# Substitutions in a minibinder against a bacterial DUF452 family protein

The target was a DUF452 family protein from bacteria.

Target sequence: MSKNKVVVLFNGWGMDRNVVDHLTDNEWDLIEFSSYHNEKDLEKLVKNIEKYEEKVLISFSLGVYMAPIILKEYSNLFSMKIAINGTLIPYDDKLGIPKIIFDKTLEGWSTATKNLFNKRILRSDILLGRFLKNQPARSINDQKSELKFIKNSFLSYGEVKNIYDIAIISDDDRIFPKINQIGFWNDKARYKLLDSPHFPFYIFESFSELMEFIKN

Starting minibinder: METTIIKAPFYDRNGNVKEIEFEAPVLSPEQEAIFYMLWPDANRDYRKEIKNEEDAFKLLKKLAKDVKENPEKFDVPEELAKKIVEEVLK

This is the structural model for those sequences.
Amino acid sequence: MSKNKVVVLFNGWGMDRNVVDHLTDNEWDLIEFSSYHNEKDLEKLVKNIEKYEEKVLISFSLGVYMAPIILKEYSNLFSMKIAINGTLIPYDDKLGIPKIIFDKTLEGWSTATKNLFNKRILRSDILLGRFLKNQPARSINDQKSELKFIKNSFLSYGEVKNIYDIAIISDDDRIFPKINQIGFWNDKARYKLLDSPHFPFYIFESFSELMEFIKN
Amino acid sequence: METTIIKAPFYDRNGNVKEIEFEAPVLSPEQEAIFYMLWPDANRDYRKEIKNEEDAFKLLKKLAKDVKENPEKFDVPEELAKKIVEEVLK
């Protein structure tokens, strides 16, 4: 039987559906967006989600910035819009990822630095092991192109209009520092803290659990 | 050994950030990425123990030297890779 609820997830840089597929359950279908340097068929998205009674937007990390740009007015289709571990000023020393860290990550992106980045976003050997069993199927060059595209998007558009109803901020975010996220969201949306590293999706076994946390 | 002046963010006890400059070995782009990923973590982990900028400079210089001279220690640990294989084979 088809489900009547859908999460549209705008994933973080360098990710794909592999890292979030475990969250689907009996209530929620998943439509995952990633690879932001590739064209997106927005009309197809709108057509595909029309059938659902409830539509929730979840944006993670750099997807928080990209979702408003890509969705434009279609963001109004979602009954709830959630930002997780990202801001709308992603290239900024006080309100985003610090500029020199962003630039040096981009300039030095390789297999070795990807391995270190994965350790930093998961922080535990157990979670890293789980991630590596079903890691994104994306090449280093593809990921580098995407990060450059996201940086260039910010340099072109600047801060974009907030579409989010709530922000989830991880206590141990080594990518978007917690204090930078609080500084950004404090006057723009209600926010909740989560005891989690930057990559939060192993905290929950399903979207139903994640939605319960958000609503509670 | 060839050196240059490089810049790094320094987070104080209140989480405010400022840029500090120090002399370090010239790093390749990959080595710089490793350094800049690790330094903020080290700074945050030692923030309660760092008394002043001089202590931060010592850690910055040591990290830059380690990244230059011992790049292999920043790879994914072999023990973790082995554990993953064991879990897959259960």

Nothing here was measured: every structure and outcome is a computed prediction.

## Design 1

With E to M at position 30, A to V at 33, R to Y at 44 and E to D at 87, predicted engagement fell far below that of the parent sequence, the best binder so far. No reliable pose emerged. The parent's E30 had hydrogen-bonded to target S110, which methionine's side chain is poorly suited to do, though any of the substitutions could have contributed.

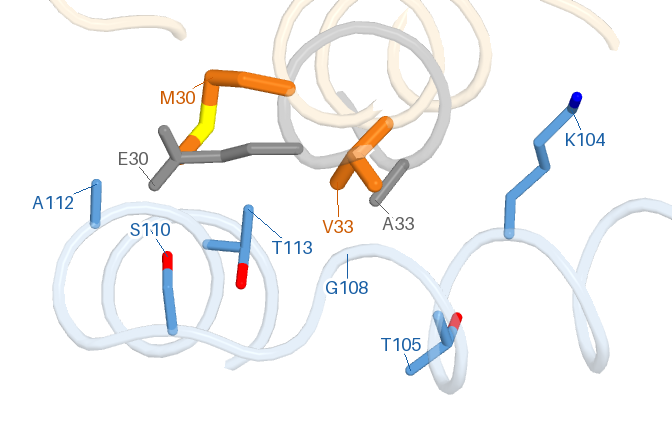
Positions 30 (E to M) and 33 (A to V) near target G108, S110 and T113, with old side chains gray, new ones orange and target residues blue. Each close-up shows one of several predicted models, with close polar atoms joined by dashes; the text counts only contacts that most of the models share.

## Design 2

Following E to K at position 30, Y to F at 36, D to Y at 41 and I to L at 84, the modelled complex was far less stable. Its arrangement was uncertain. The substitutions removed acids that had met target S110, R120 and R174, plus the hydroxyl of binder Y36, which had rested against target I100 and K104.

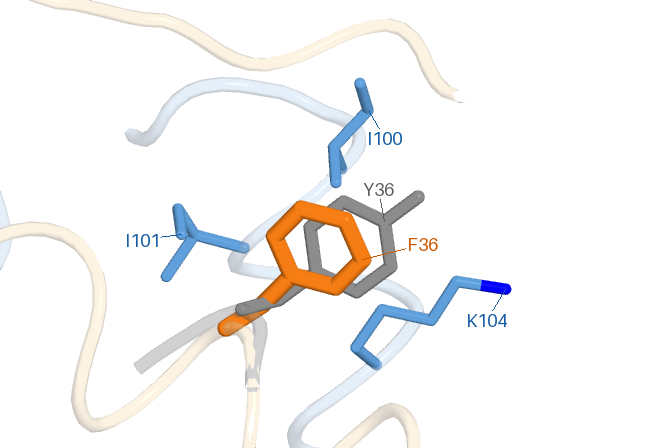
Y to F at position 36, beside target I100, I101 and K104.

## Design 3

E to D at position 30, M to V at 37, F to G at 74 and D to E at 75 raised a flag: a large predicted affinity loss. The shorter D30 no longer reached target S110. Valine at 37 kept target T113 and L116 but lost T105, W109 and F117, suggesting that reach mattered at both positions.

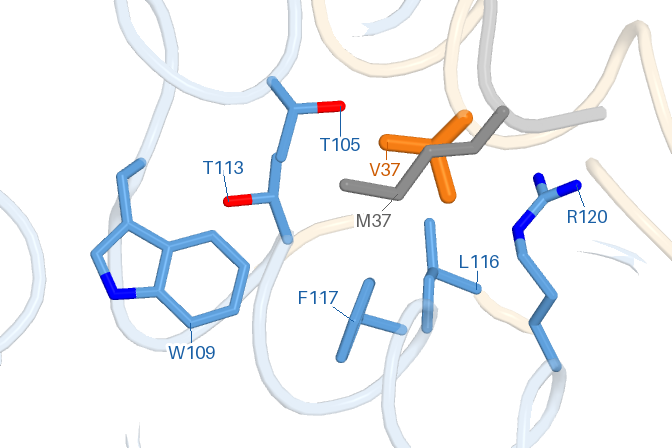
M to V at position 37, among target W109, T113, L116 and F117.

## Design 4

P to G at position 29, A to V at 33, L to M at 38 and K to R at 83 likely made a much looser binder. V33 added contact with target T105, but M38 gave up leucine's packing on target L116. Glycine may also have destabilized the binder's first helix.

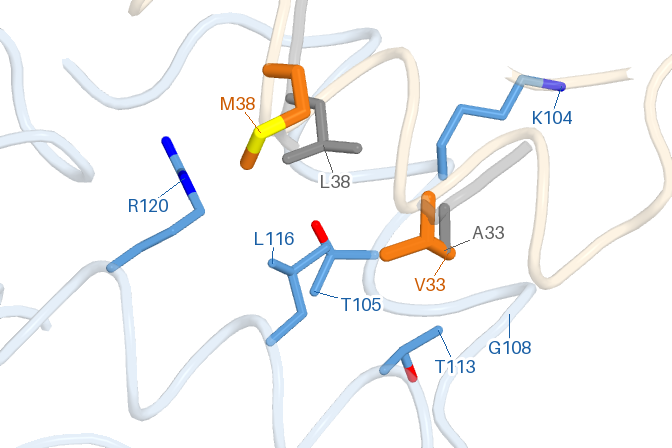
A to V at position 33 and L to M at 38, near target T105, T113 and L116.

## Design 5

Substituting Y to K at position 11, E to L at 30, R to W at 44 and E to D at 87 severely compromised predicted affinity. The model could not place the binder confidently. Removing binder R44 should have relieved repulsion from target R174, but tryptophan brought bulk, and leucine could not replace E30's hydrogen bond.

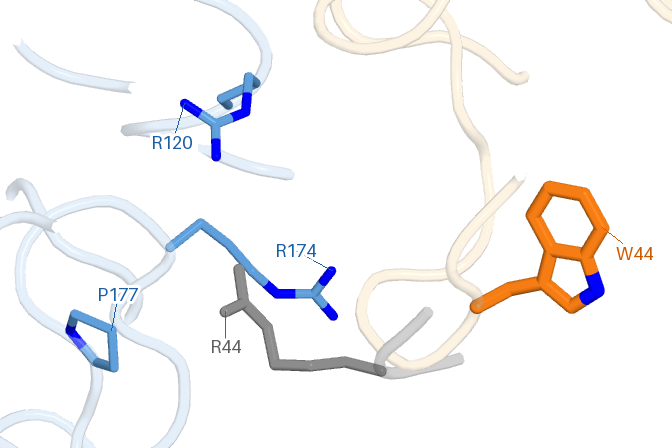
R to W at position 44, laid onto the parent's pose near target R120, R174 and P177.

## Design 6

P to Y at position 77 made predicted binding stronger. The contacts did not explain why: this loop proline had only grazed target K119, and tyrosine made no lasting contact. This design became the parent sequence.

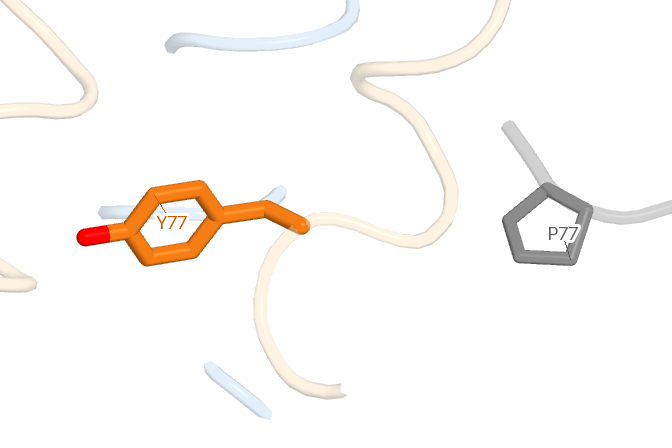
P to Y at position 77, with the old binder laid onto the new pose and no target residue close enough to draw.

## Design 7

When the binder took on A to Y at position 33, I to Y at 34, D to W at 45 and F to I at 74, its predicted engagement was badly impaired. Y33 reached target T105 and L116 while binder M37 lost both, along with F117, hinting at crowding. W45 also forfeited aspartate's salt bridge to target R174.

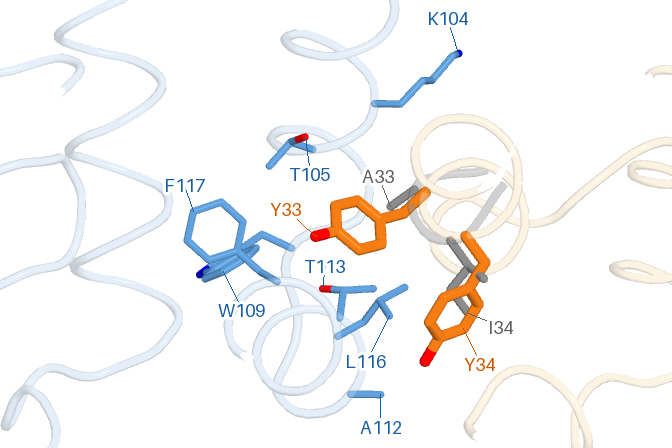
A to Y at position 33 and I to Y at 34, near target T105, T113, L116 and F117.

## Design 8

After A to L at position 33, P to Y at 40, R to Q at 44 and A to V at 81, the modelled complex was more stable. L33 kept alanine's contacts with target G108 and T113 and added K104 and T105. Y40 spread from target I101 onto P98 and I100, a hydrophobic patch suited to an aromatic ring.

Q44 traded a salt bridge with target D172 for hydrogen bonds to D172 and the D173 backbone, removing a positive charge beside R174. V81 stayed off the interface. Credit could not be divided, and all four were carried forward.

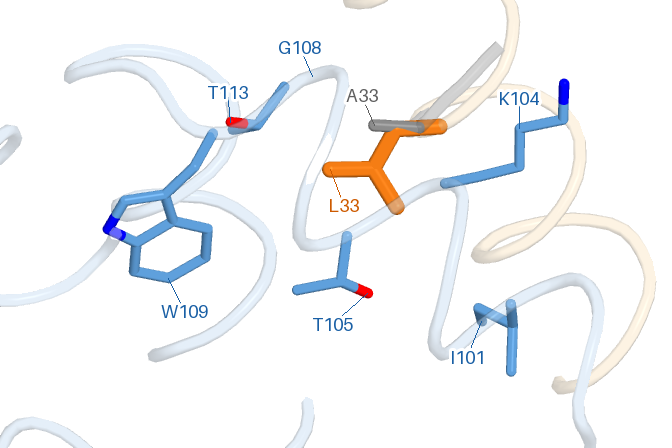
A to L at position 33, near target K104, T105, G108 and T113.

## Design 9

F to W at position 57, D to E at 66 and Y to P at 77 were flagged as a possible affinity gain in the prediction. None of these positions held a steady target contact before or after, so any benefit was presumably indirect. This became the parent sequence, with proline restored at 77.

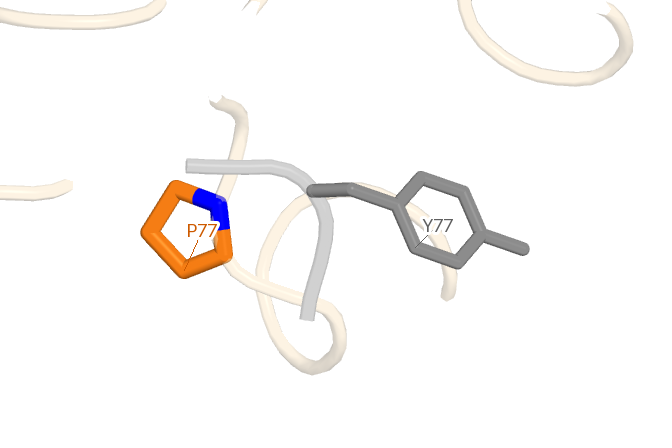
Y to P at position 77, with no target residue close enough to draw.

## Design 10

V to F at position 17, P to N at 29, F to L at 35 and M to L at 37 likely left the binder looser than its parent. Branched L37 exchanged methionine's contact with target F117 for L116. On the binder's strands, F17 lost target K94, and Y11 lost packing against target I179 and N180.

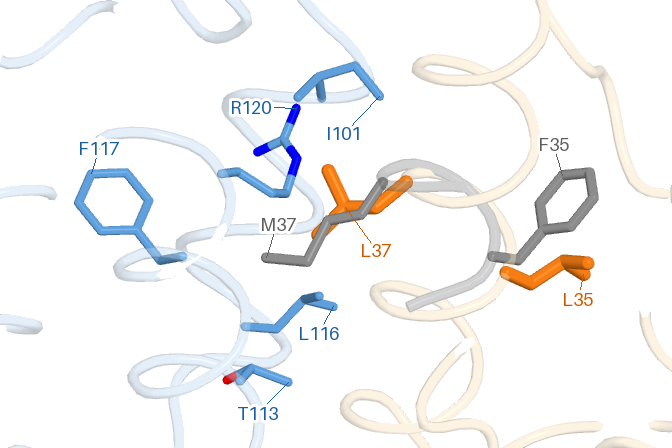
M to L at position 37 and F to L at 35, with target L116, F117 and R120.

## Design 11

The E to D substitution at position 32 spared predicted affinity. Aspartate kept the salt bridge to target K104 and no longer sat close to the like-charged E107. Either acid seemed to serve, and the parent sequence stayed unchanged.

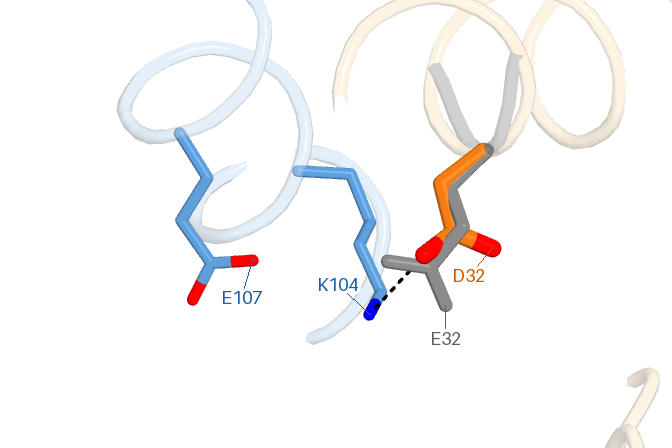
E to D at position 32, beside target K104 and E107.

## Design 12

L to R at position 33, D to N at 41 and Q to I at 44 made predicted binding much weaker. No dependable pose was found. Arginine put a positive charge where leucine had packed against target K104, asparagine removed the charge pairing with target R120 and R174, and isoleucine lacked glutamine's hydrogen-bonding group.

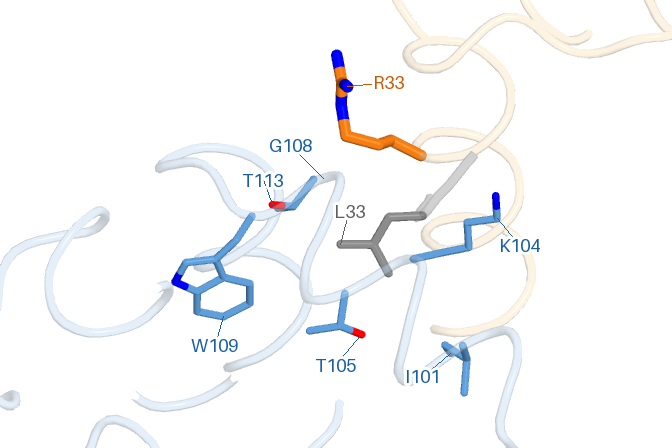
L to R at position 33, laid onto the parent's pose near target K104, T105 and T113.

## Design 13

With L to W at position 33 alone, predicted engagement was impaired. Tryptophan reached target L116 and F117 and hydrogen-bonded to T105, but lost G108. Binder I34 also lost target T113, and binder Y36 lost target I101. The large ring probably disturbed the helix's fit despite its own new contacts.

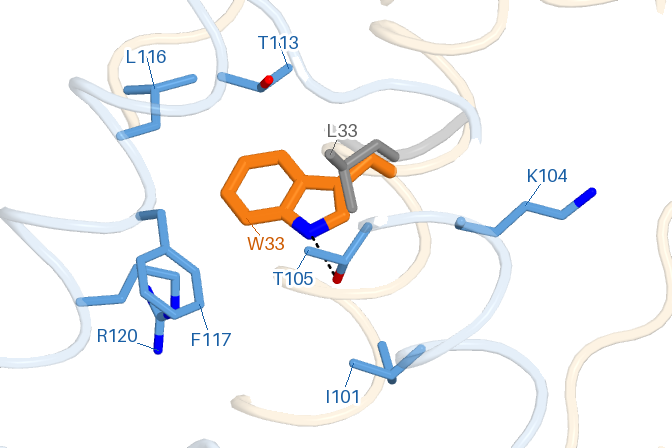
L to W at position 33, among target T105, T113, L116 and F117.

## Design 14

Following P to L at position 9, E to N at 30, Y to R at 40 and D to S at 45, the modelled complex was far less stable. The binder's placement was unresolved. Arginine seemed a poor match for target P98, I100 and I101, which Y40 had covered, and serine could not reproduce D45's salt bridge to target R174.

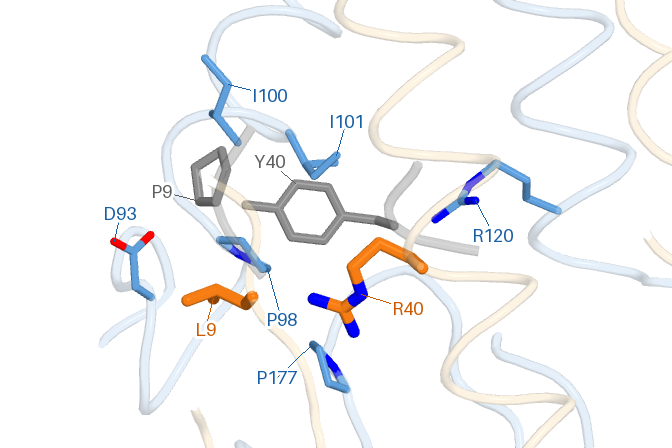
Y to R at position 40 and P to L at 9, near target P98, I100 and I101.

## Design 15

Q to E at position 44 registered as roughly neutral for predicted affinity. Glutamate still lay against target R174 but lost the hydrogen bond to the D173 backbone. Attraction to R174 may have been offset by the target's acidic D171 to D173 stretch. The parent kept glutamine.

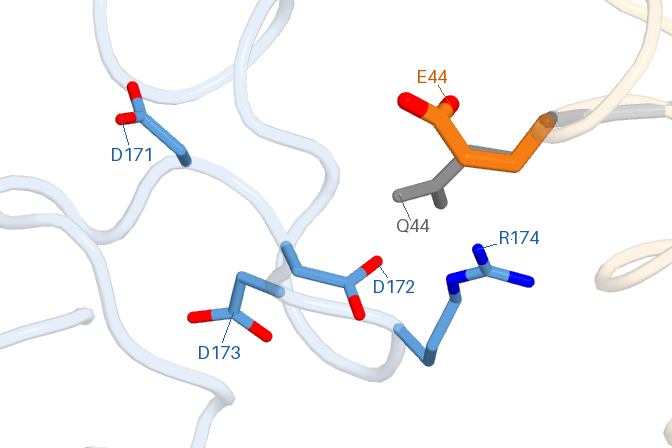
Q to E at position 44, beside target D171, D172, D173 and R174.

## Design 16

Y to A at position 11, Y to F at 36, Q to H at 44 and D to P at 75 likely made the binder far looser. Y11 had hydrogen-bonded to target N180 and the D93 backbone while packing against P98, P177 and I179; alanine kept none of this. F36 lost target I101, and P75 lost a salt bridge to target K119. H44's hydrogen bonds to target D172 and R174 apparently could not compensate.

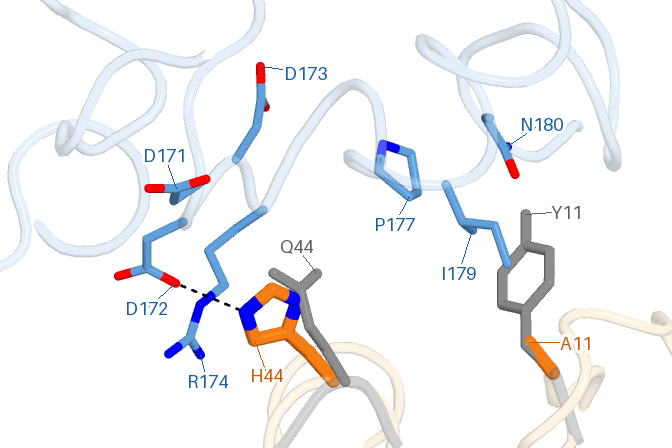
Y to A at position 11 and Q to H at 44, near target D172, R174, P177 and N180.

## Design 17

Substituting P to R at position 9, E to K at 30 and E to R at 32 sharply reduced predicted affinity. No convincing pose remained. R32 reversed the charge paired with target K104, K30 replaced the acid bonded to target S110, and R9 put a charge where proline had met target I100.

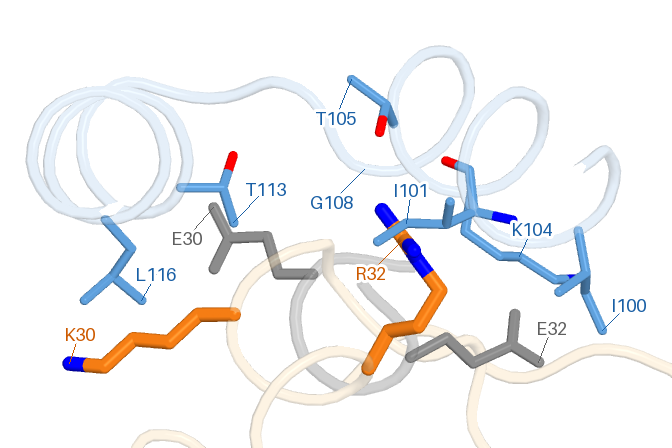
E to R at position 32 and E to K at 30, laid onto the parent's pose near target K104, G108 and T113.

## Design 18

D to S at position 41 left predicted binding about the same. Serine gave up the salt bridges to target R120 and R174, but hydrogen-bonded to R120 and kept the backbone hydrogen bond with R174. A small polar residue appeared sufficient, though the parent sequence was retained.

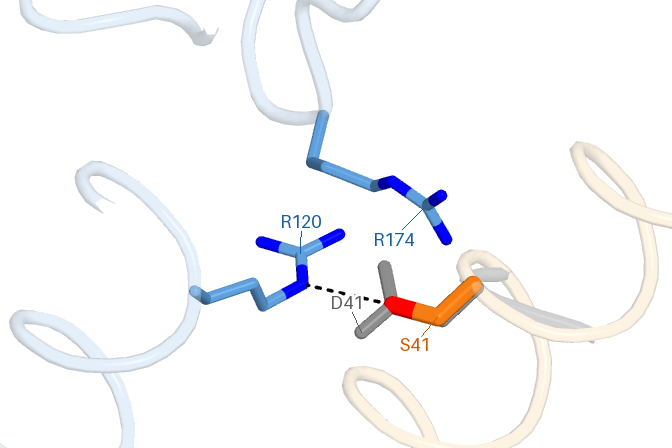
D to S at position 41, beside target R120 and R174.

## The best design

Design 9 was the best overall, predicted to bind far better than the start, with a confidently modelled interface. It carried L33, Y40, Q44, W57, E66 and V81.

Final sequence: METTIIKAPFYDRNGNVKEIEFEAPVLSPEQELIFYMLWYDANQDYRKEIKNEEDAWKLLKKLAKEVKENPEKFDVPEELVKKIVEEVLK

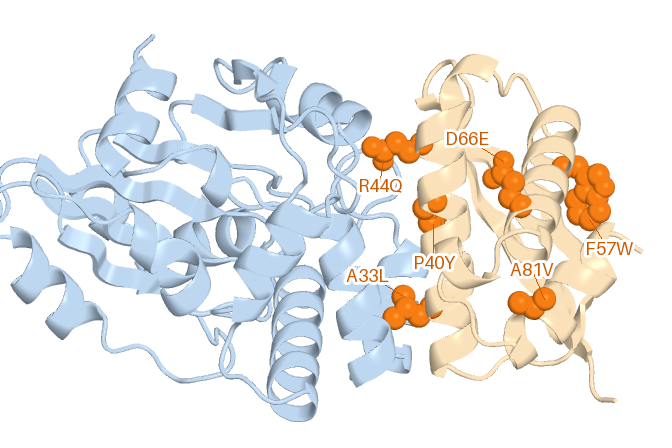
The final complex, with the target pale blue, the binder pale orange and side chains that differ from the start as orange spheres.

## What the predictions favor

The predictions favored a binder helix with a largely hydrophobic face: medium-sized L33 against target T105, G108 and T113, flexible M37 reaching target F117, and aromatic Y36 and Y40 over target I100 and I101. From a strand, binder Y11 added packing and hydrogen bonds around target D93, P177 and N180.

Polar binder residues flanked this face. Position 32 accepted either acid opposite target K104. Near target R174, position 41 accepted aspartate or serine and 44 glutamine or glutamate, while D45 supplied a salt bridge. E30, bonded to target S110, looked worth keeping: every design replacing it fared far worse, although it was never changed alone.

The clearest thing to avoid was an oversized ring at binder position 33. With less certainty, because these substitutions came in groups, the predictions also disfavored positive charges at 30, 32, 33 or 40, branched replacements for M37, and loss of the tyrosine at 11.